A tyrosine stands out from one helix of the target, an ArsR family transcriptional regulator from Propionivibrio, just ahead of a loop rich in acidic residues. The binder is a nanobody of 115 residues. Nothing here was measured in a laboratory: structures and outcomes alike are computed.

Target sequence: MTNADKRDNGACGCALSARGRALLFGLSSLNRLRVLYALEDEERCVGELVDALGLSQSLVSQQLGLLLDGKLVSARRSGRRTYYAIASPDLNALLKMALDTYRHS

Starting nanobody: QVQLQESGGGLVQPGGSLRLSCAASGSDFSKSILGWYRQPPGKQREWVATIDREILTNYADSVKGRFAISRDNAKNTVYLQMNDLKPEDTAVYYCNAQRRGESSWGQGTQVTVSS

Predicted structure:
């Protein structure tokens, strides 16, 4: 089966890239959005995210797993801890714009 | 290293208000996750509230609607406004700062709610 049978969603109905779909996934959940916002300024480990968000460690770890799979965050091991960050500066800029609207509503 | 000093504790009647302050010195305070914890008499320390930057605030269920955490980065200070105080709020209150896997604690300030 080839992609020849799929209609290309042109410029006005643009095809959602895997990254575009992942971004919508990340922004569609309050918990995922809050995790992304807590990573806006610098990388953080799970313990810091738990404290910043008031969520359980299991829930934070679950959200991070989903965000890693969606390539919205990256992970870096340092010693005994894993630190998470927004995957790219461009993505972070988009998140800041979306979060600014949220902060003012 | 961040050094933390709490103030503003005291004796207050039920229904009253207090504002706790925690002054920080040392490292860049503005990027730390700041929080208040309390230790009631004969009990373990428990979480009260945290603030990350200016808008990521969270509260323990027992204090929601009555307590408000805030920060002033220009003064390197975090505050806990405590309203409608109850005898159950009697505790030593500690402020906490976390950044890059490191955690610092103040020495605590006593709050006593008694008629």
């Amino acid at each position: 089966m080839t992609n020849a049978d799929k209609r290309d969603n042109g410029a006005c109905g643009c095809a959602l890239s895997a990254r575009g779909r992942a971004l919508l996934f990340g922004l569609s959940s309050l918990n995922r959005l809050r995790v992304l916002y807590a990573l806006e300024d610098e990388e953080r480990c799970v313990g810091e995210l738990v404290d910043a968000l008031g969520l359980s460690q299991s829930l934070v770890s679950q959200q991070l797993g989903l965000l890693l799979d969606g390539k919205l965050v990256s992970a870096r091991r340092s010693g005994r801890r894993t630190y998470y960050a927004i995957a790219s500066p461009d993505l972070n800029a988009l998140l800041k714009m979306a979060l600014d609207t949220y902060r003012h509503s | 290293q961040v050094q933390l000093q709490e103030s503003g504790g005291g004796l207050v009647q039920p229904g009253g208000s207090l504002r706790l302050s925690c002054a920080a010195s040392g490292s860049d305070f503005s990027k730390s996750i700041l929080g208040w914890y309390r230790q009631p008499p004969g009990k373990q320390r428990e979480w009260v509230a945290t603030i990350d930057r200016e808008i990521l605030t969270n509260y323990a269920d027992s204090v929601k609607g009555r307590f408000a955490i805030s920060r002033d980065n220009a003064k390197n200070t975090v505050y806990l406004q405590m309203n409608d105080l109850k005898p159950e709020d009697t505790a030593v209150y500690y402020c906490n700062a976390q950044r890059r896997g490191e955690s610092s604690w103040g020495q605590g300030t006593q709050v006593t709610v008694s008629s």

Residues are numbered sequentially along each chain, not by an antibody scheme. Every substitution is made in the nanobody's parent sequence, the best design up to that round.

## Round 1: R53K

R53K changes a CDR2 residue whose contacts are unknown, because the starting design has no reliable pose. Per the model, binding moves upward, and the variant becomes the parent sequence. K53 rests against target Y37 and A38 and forms a salt bridge with D41, despite the like charge of R44 nearby. The slimmer lysine may fit this acidic edge more easily.

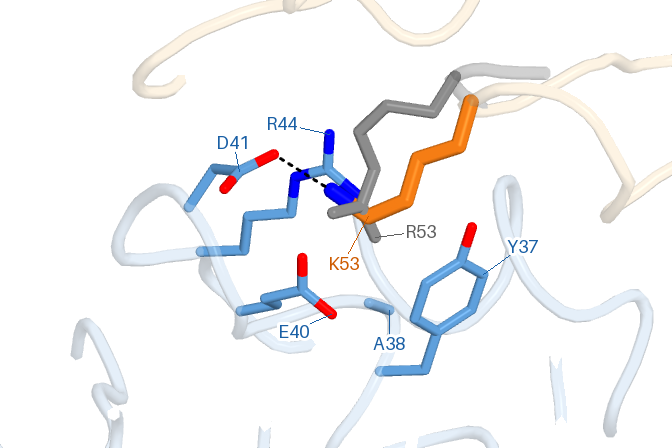
R53K near target Y37, A38, D41 and R44, with the old side chain gray, the new one orange and target residues blue. Dashes in these pictures mark polar contacts in a single prediction; the text counts only contacts that most of the models share.

## Round 2: I55L+L56I

In CDR2, I55 touches target Y37, while L56 touches target Y37, A38 and L53. Relative to the parent sequence, I55L+L56I makes the predicted interaction far weaker and is discarded. No dependable pose remains. Both substitutions preserve hydrophobicity, so branching probably matters, but neither can be blamed individually.

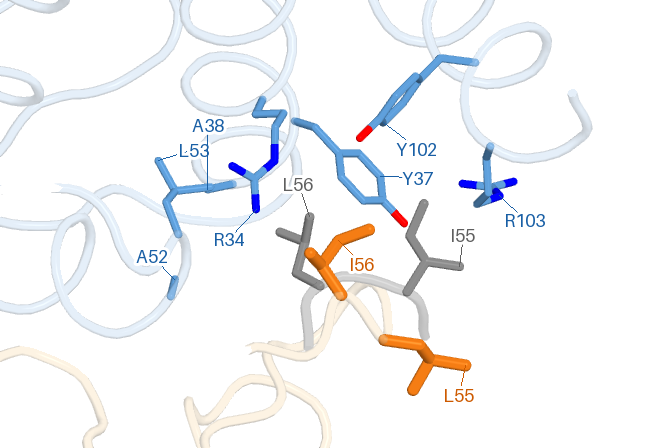
I55L+L56I overlaid on the earlier pose, near target Y37, A38 and L53.

## Round 3: G101R

The backbone of G101, in CDR3, hydrogen-bonds to target E48. G101R is expected to weaken the complex greatly and is not kept. The model cannot place the variant with confidence, perhaps because this binding arrangement needs glycine's small size or flexibility.

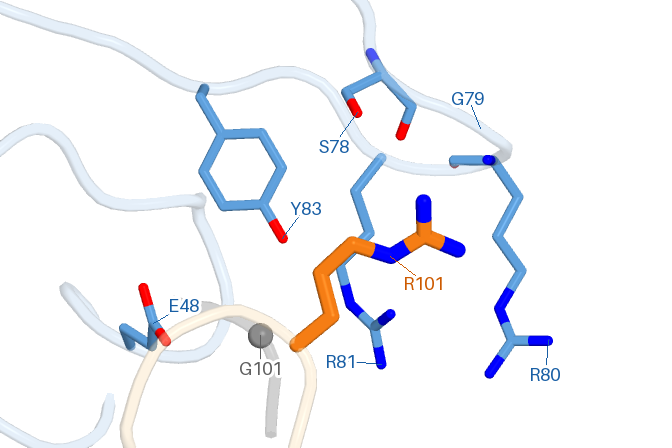
G101R overlaid on the earlier pose, near target E48, R81 and Y83.

## Round 4: Q98R

Q98, in CDR3, lies against target D51 and hydrogen-bonds to it. Modelled binding rises with Q98R, which joins the parent sequence. R98 forms a salt bridge with D51 and reaches target E48. A positive charge likely suits this acidic patch better than a neutral amide.

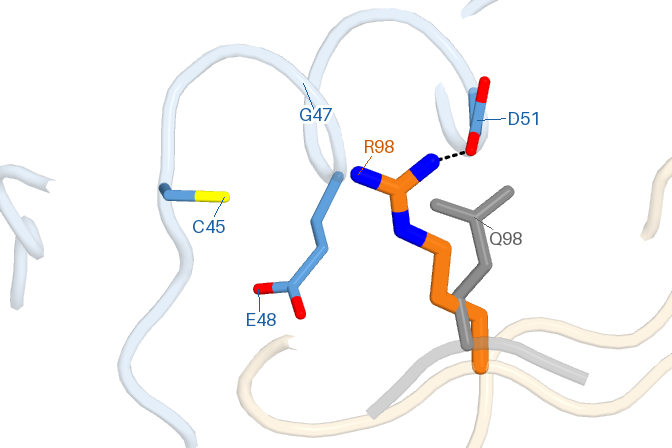
Q98R beside target E48 and D51.

## Round 5: K53R

K53 now contacts target Y37 and A38, hydrogen-bonds to the E40 backbone and sits near R44. Restoring arginine makes the predicted interaction weaker, so lysine stays. R53 forms salt bridges with target E40 and D41 and hydrogen-bonds to the Y37 backbone, but binder K31 loses its backbone hydrogen bond to target R44. The bulkier group may disturb its surroundings, offsetting the added charge pairing.

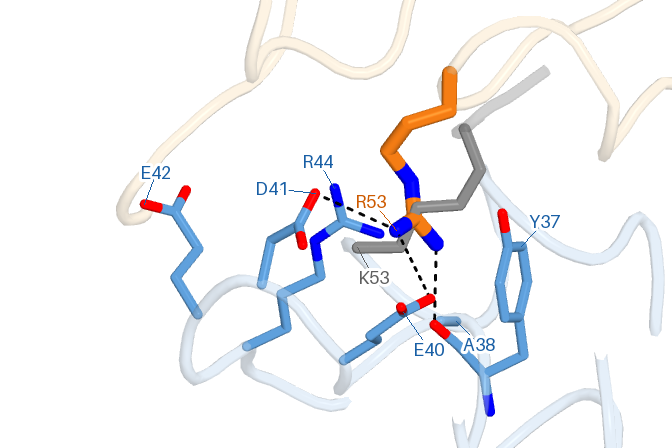
K53R among target Y37, E40, D41 and R44.

## Round 6: D52I

D52, in CDR2, forms a salt bridge with target R44 and touches A52. D52I is expected to weaken the complex and is set aside. I52 lies against target A38, R44 and A52, while binder K53 trades its hold on A38 and the E40 backbone for a salt bridge with E40. In this pose, the added packing apparently does not repay the lost aspartate charge.

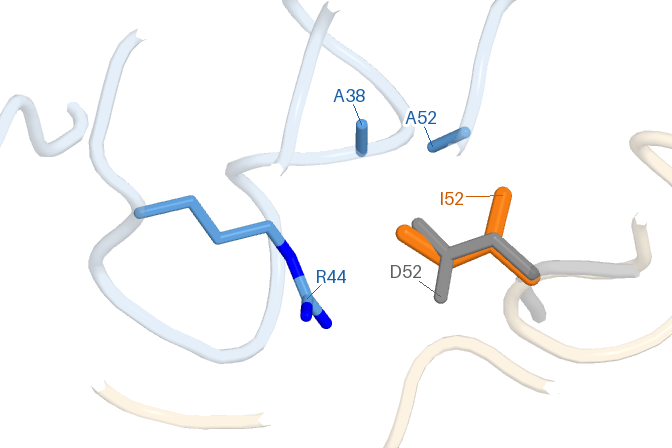
D52I beside target A38, R44 and A52.

## Round 7: K53N

K53N replaces the lysine that lies along target Y37 and A38 and bonds to the E40 backbone. Per the model, binding falls steeply, and the parent sequence stands. N53 only grazes target Y37 and R103, and small packing gains in CDR3 do not compensate. Asparagine probably lacks both the reach and the charge for this site.

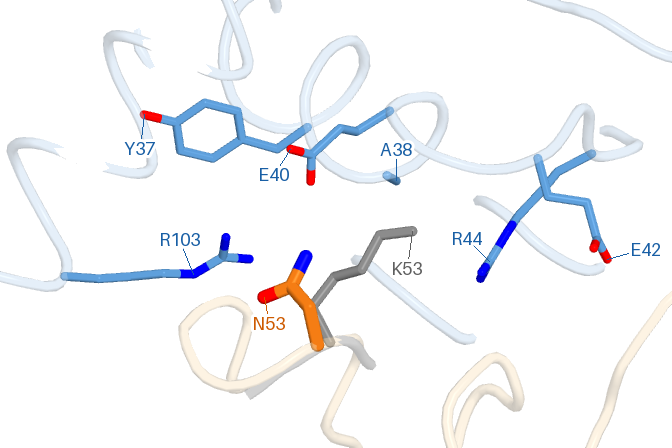
K53N near target Y37, E40 and R103.

## Round 8: I55F

In the current parent sequence, I55 contacts target Y37, Y102 and R103. I55F makes the computed interaction much weaker and is dropped. The variant has no reliable pose. Neighbouring tyrosines might seem to invite another aromatic ring, but phenylalanine may be the wrong shape for the space.

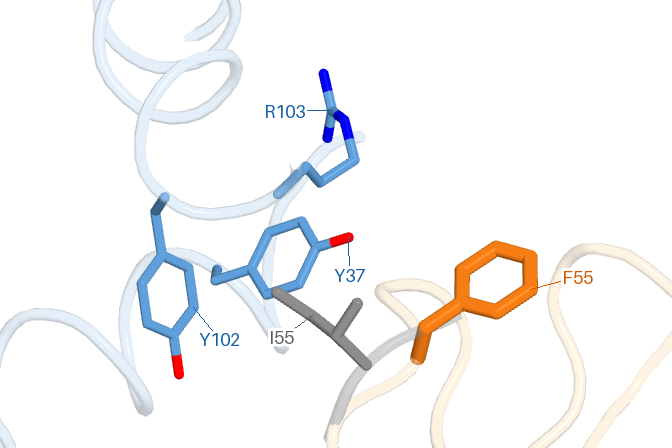
I55F overlaid on the earlier pose, near target Y37, Y102 and R103.

## Round 9: I55V+L56Y

This pair replaces I55, which meets target Y37, Y102 and R103, and L56, which meets target Y37, A38 and L53. It is expected to weaken the complex and is not retained. V55 makes no consistent contact, and Y56 keeps target Y37 and L53 but loses A38. Binder K53 exchanges its E40 backbone bond for a salt bridge with D41. Valine may be too short or tyrosine too bulky; this round cannot separate them.

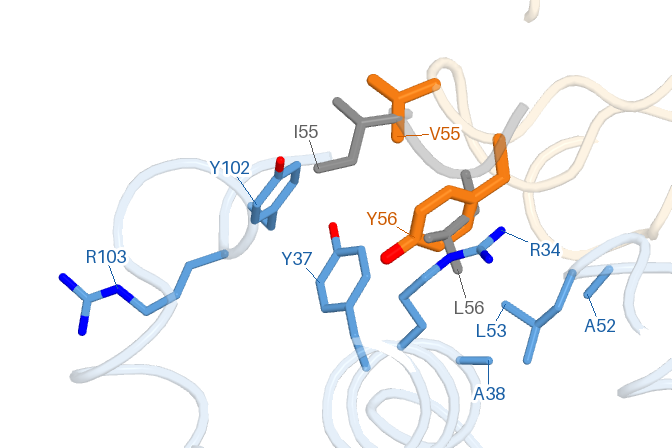
I55V+L56Y near target Y37, A38, L53 and Y102.

## Round 10: D52I+G101R

D52 pairs with target R44 and touches A52, and the G101 backbone bonds to target E48. With both replaced, modelled binding moves upward, giving a new parent sequence.

The pose shifts. I52 now lies against target R34, Y37 and L53. R101 forms a salt bridge with target E43, bonds through its backbone to E42 and rests on Y83, although R76 is close. Binder K31 moves from target R44 to D41, binder I33 moves from E48 to A38, and the nanobody's own framework Y37 bonds to the target D51 backbone. Each substitution was unfavorable alone, so together they appear to support an arrangement that neither sustains separately.

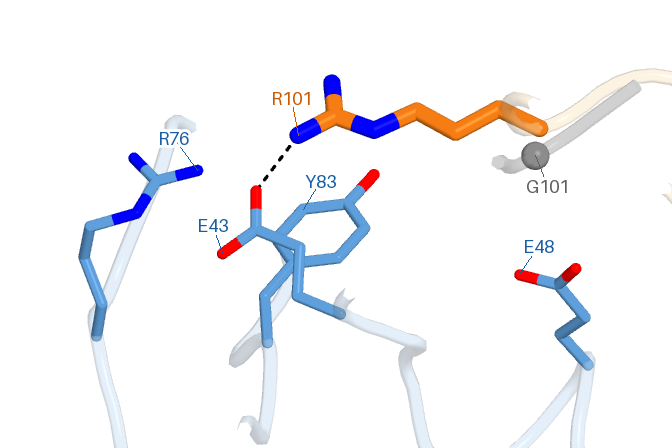
G101R near target E43, R76 and Y83, with the old binder overlaid on the new pose.

## Round 11: R100V

R100, in CDR3, hydrogen-bonds to target E42 through its backbone. R100V makes the predicted interaction far weaker and is discarded. V100 keeps that bond and even adds packing on E42, so local contacts do not explain the result. Elsewhere, binder K31, K53 and N58 lose contacts with target D41, E40 and R34, respectively. Arginine may help through general attraction to the acidic loop, or by shaping CDR3.

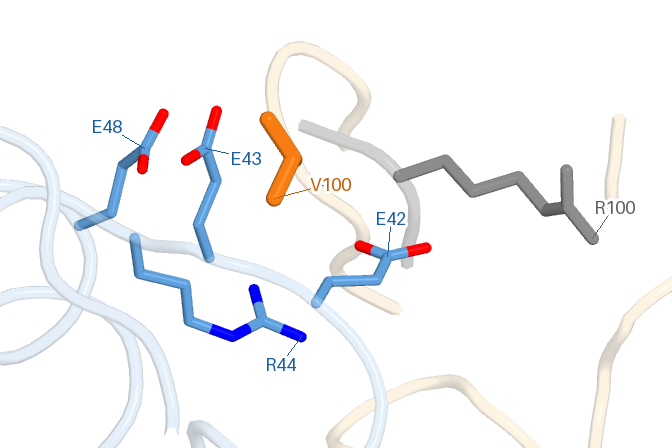
R100V beside target E42 and E43.

## Round 12: L56M

In the shifted pose, L56 contacts target L33 and Y37. L56M is expected to leave the complex essentially unchanged, and leucine remains. M56 additionally reaches target L30 and R34, and binder T50, E54 and I55 gain packing. The cost of ordering a flexible methionine may cancel these gains.

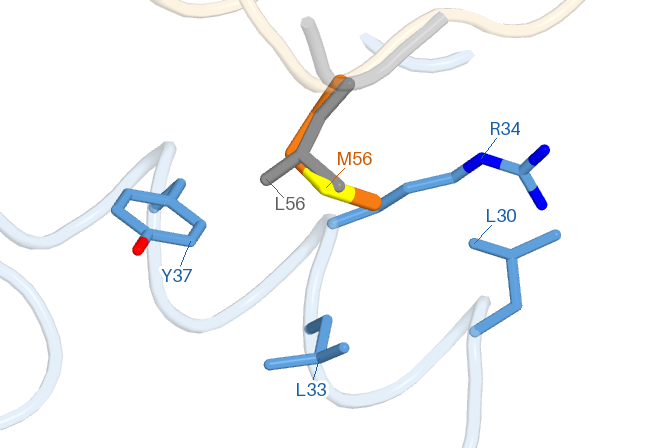
L56M against target L30, L33, R34 and Y37.

## Round 13: I33M

Binder I33, in CDR1, sits against target A38, R44 and A52. Per the model, binding declines with I33M, which is not kept. Methionine touches the same residues, but binder K31 loses target D41 and binder T50 loses target L53. The stiffer, branched isoleucine may position its neighbours better.

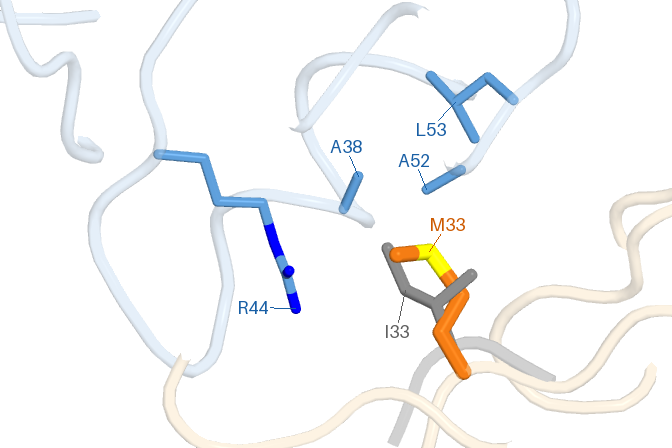
I33M against target A38, R44 and A52.

## Round 14: K53N

K53 now lies against target Y37, E40 and L99 and forms salt bridges with E40 and D41, with K96 nearby. In this setting, K53N makes the computed interaction far weaker and is dropped. No trustworthy pose is found. As in round 7, a short, neutral side chain seems unable to replace lysine.

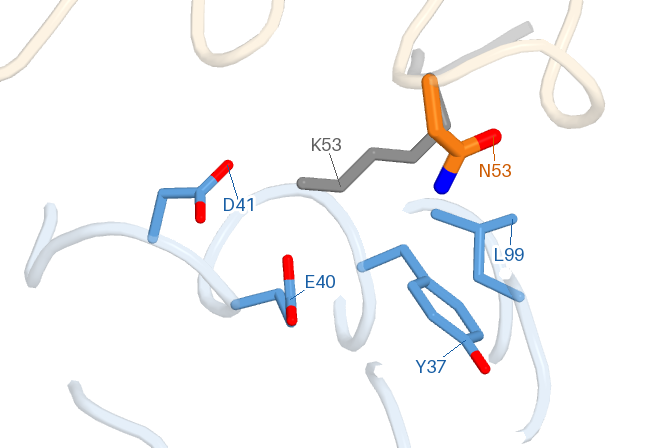
K53N overlaid on the earlier pose, near target Y37, E40, D41 and L99.

## Round 15: I52V

I52 contacts target R34, Y37 and L53. I52V, which removes one carbon, is expected to weaken the complex greatly, so isoleucine stays. V52 touches target A38 and A52 instead, and the pose shifts: binder K31 returns to target R44, and binder I33 to E48. These contacts recall the earlier arrangement, suggesting that isoleucine's full length helps hold the newer one.

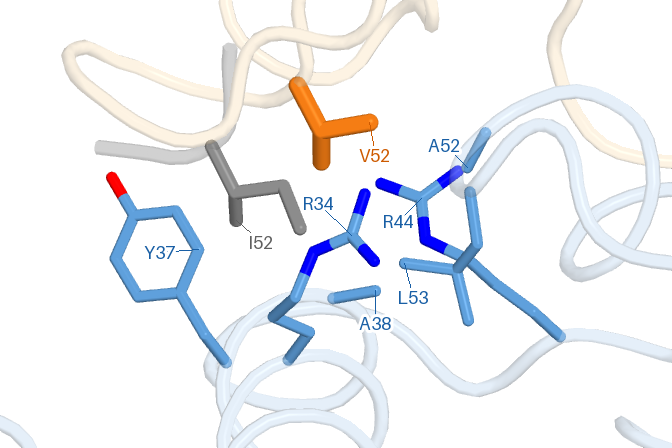
I52V among target R34, Y37, A38, A52 and L53.

## Round 16: L56I

L56I replaces the leucine lying on target L33 and Y37. Modelled binding rises, and the variant becomes the parent sequence. I56 keeps these contacts and adds target R34. Binder I52 gains target A38, while binder T50 moves from target L53 to A52. Branching near the backbone may fit this helix face more snugly. The loss in round 2 could therefore reflect I55L, the earlier pose, or both.

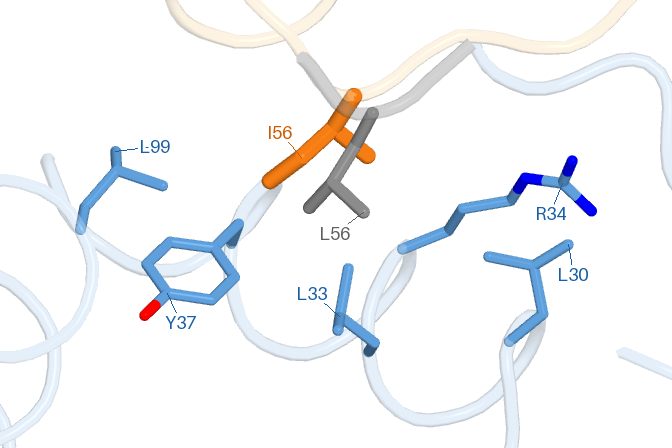
L56I against target L33, R34 and Y37.

## Round 17: R101G

R101 engages target E42, E43 and Y83, close to R76. Returning to glycine makes the predicted interaction far weaker, so arginine is retained. The G101 backbone bonds to target E48 and R81, and the pose shifts, again sending binder K31 to target R44 and binder I33 to E48. R101 thus appears to secure the newer arrangement in partnership with I52.

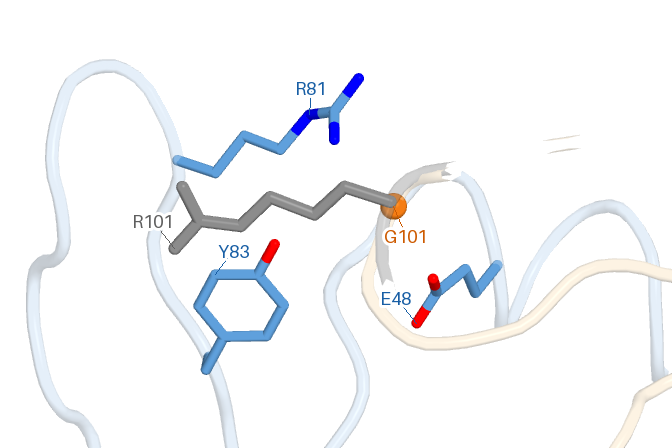
R101G near target E48, R81 and Y83, with the old binder overlaid on the new pose.

## The resulting design

The best design comes from round 16 and carries D52I+R53K+L56I+Q98R+G101R. It is predicted to bind far better than the starting nanobody, with a confidently modelled interface.

Final nanobody: QVQLQESGGGLVQPGGSLRLSCAASGSDFSKSILGWYRQPPGKQREWVATIIKEIITNYADSVKGRFAISRDNAKNTVYLQMNDLKPEDTAVYYCNARRRRESSWGQGTQVTVSS

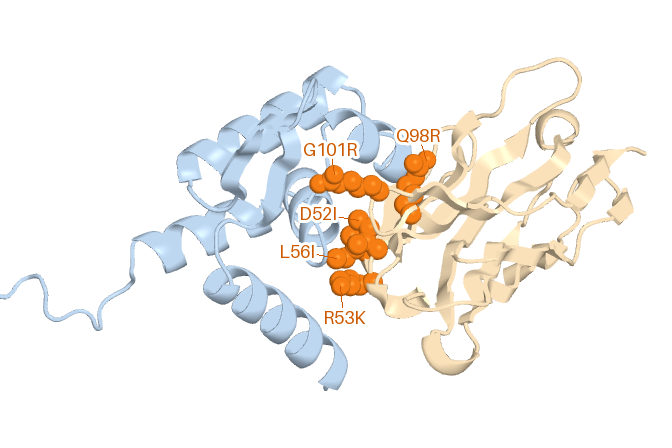
The final complex, with the target pale blue, the binder pale orange and side chains that differ from the start as orange spheres.

## What the target asks of a binder

Around target Y37, the predictions favor branched aliphatic side chains of closely matched size. Binder I52 and I56 cover the helix face spanning target L33, R34, Y37 and A38, while binder I33 meets A38, R44 and A52. Binder I55 rests on target L99 and Y102. At the margins, binder N58 hydrogen-bonds to target R34, and binder E54 pairs with R103.

Along the target's acidic stretch, the predictions favor long, positive side chains. Binder K53 pairs with E40 and D41, binder R99 with E42, and binder R101 with E43. Arginine is also preferred to valine at binder position 100, and to glutamine at 98, although R98 ends up packing on target D51 and A52 without its earlier salt bridge.

In the binder, the predictions disfavor valine at 52, asparagine or arginine at 53, phenylalanine at 55 and methionine at 33. Above all, they favor keeping I52 and R101 together, since either one without the other lowers predicted binding.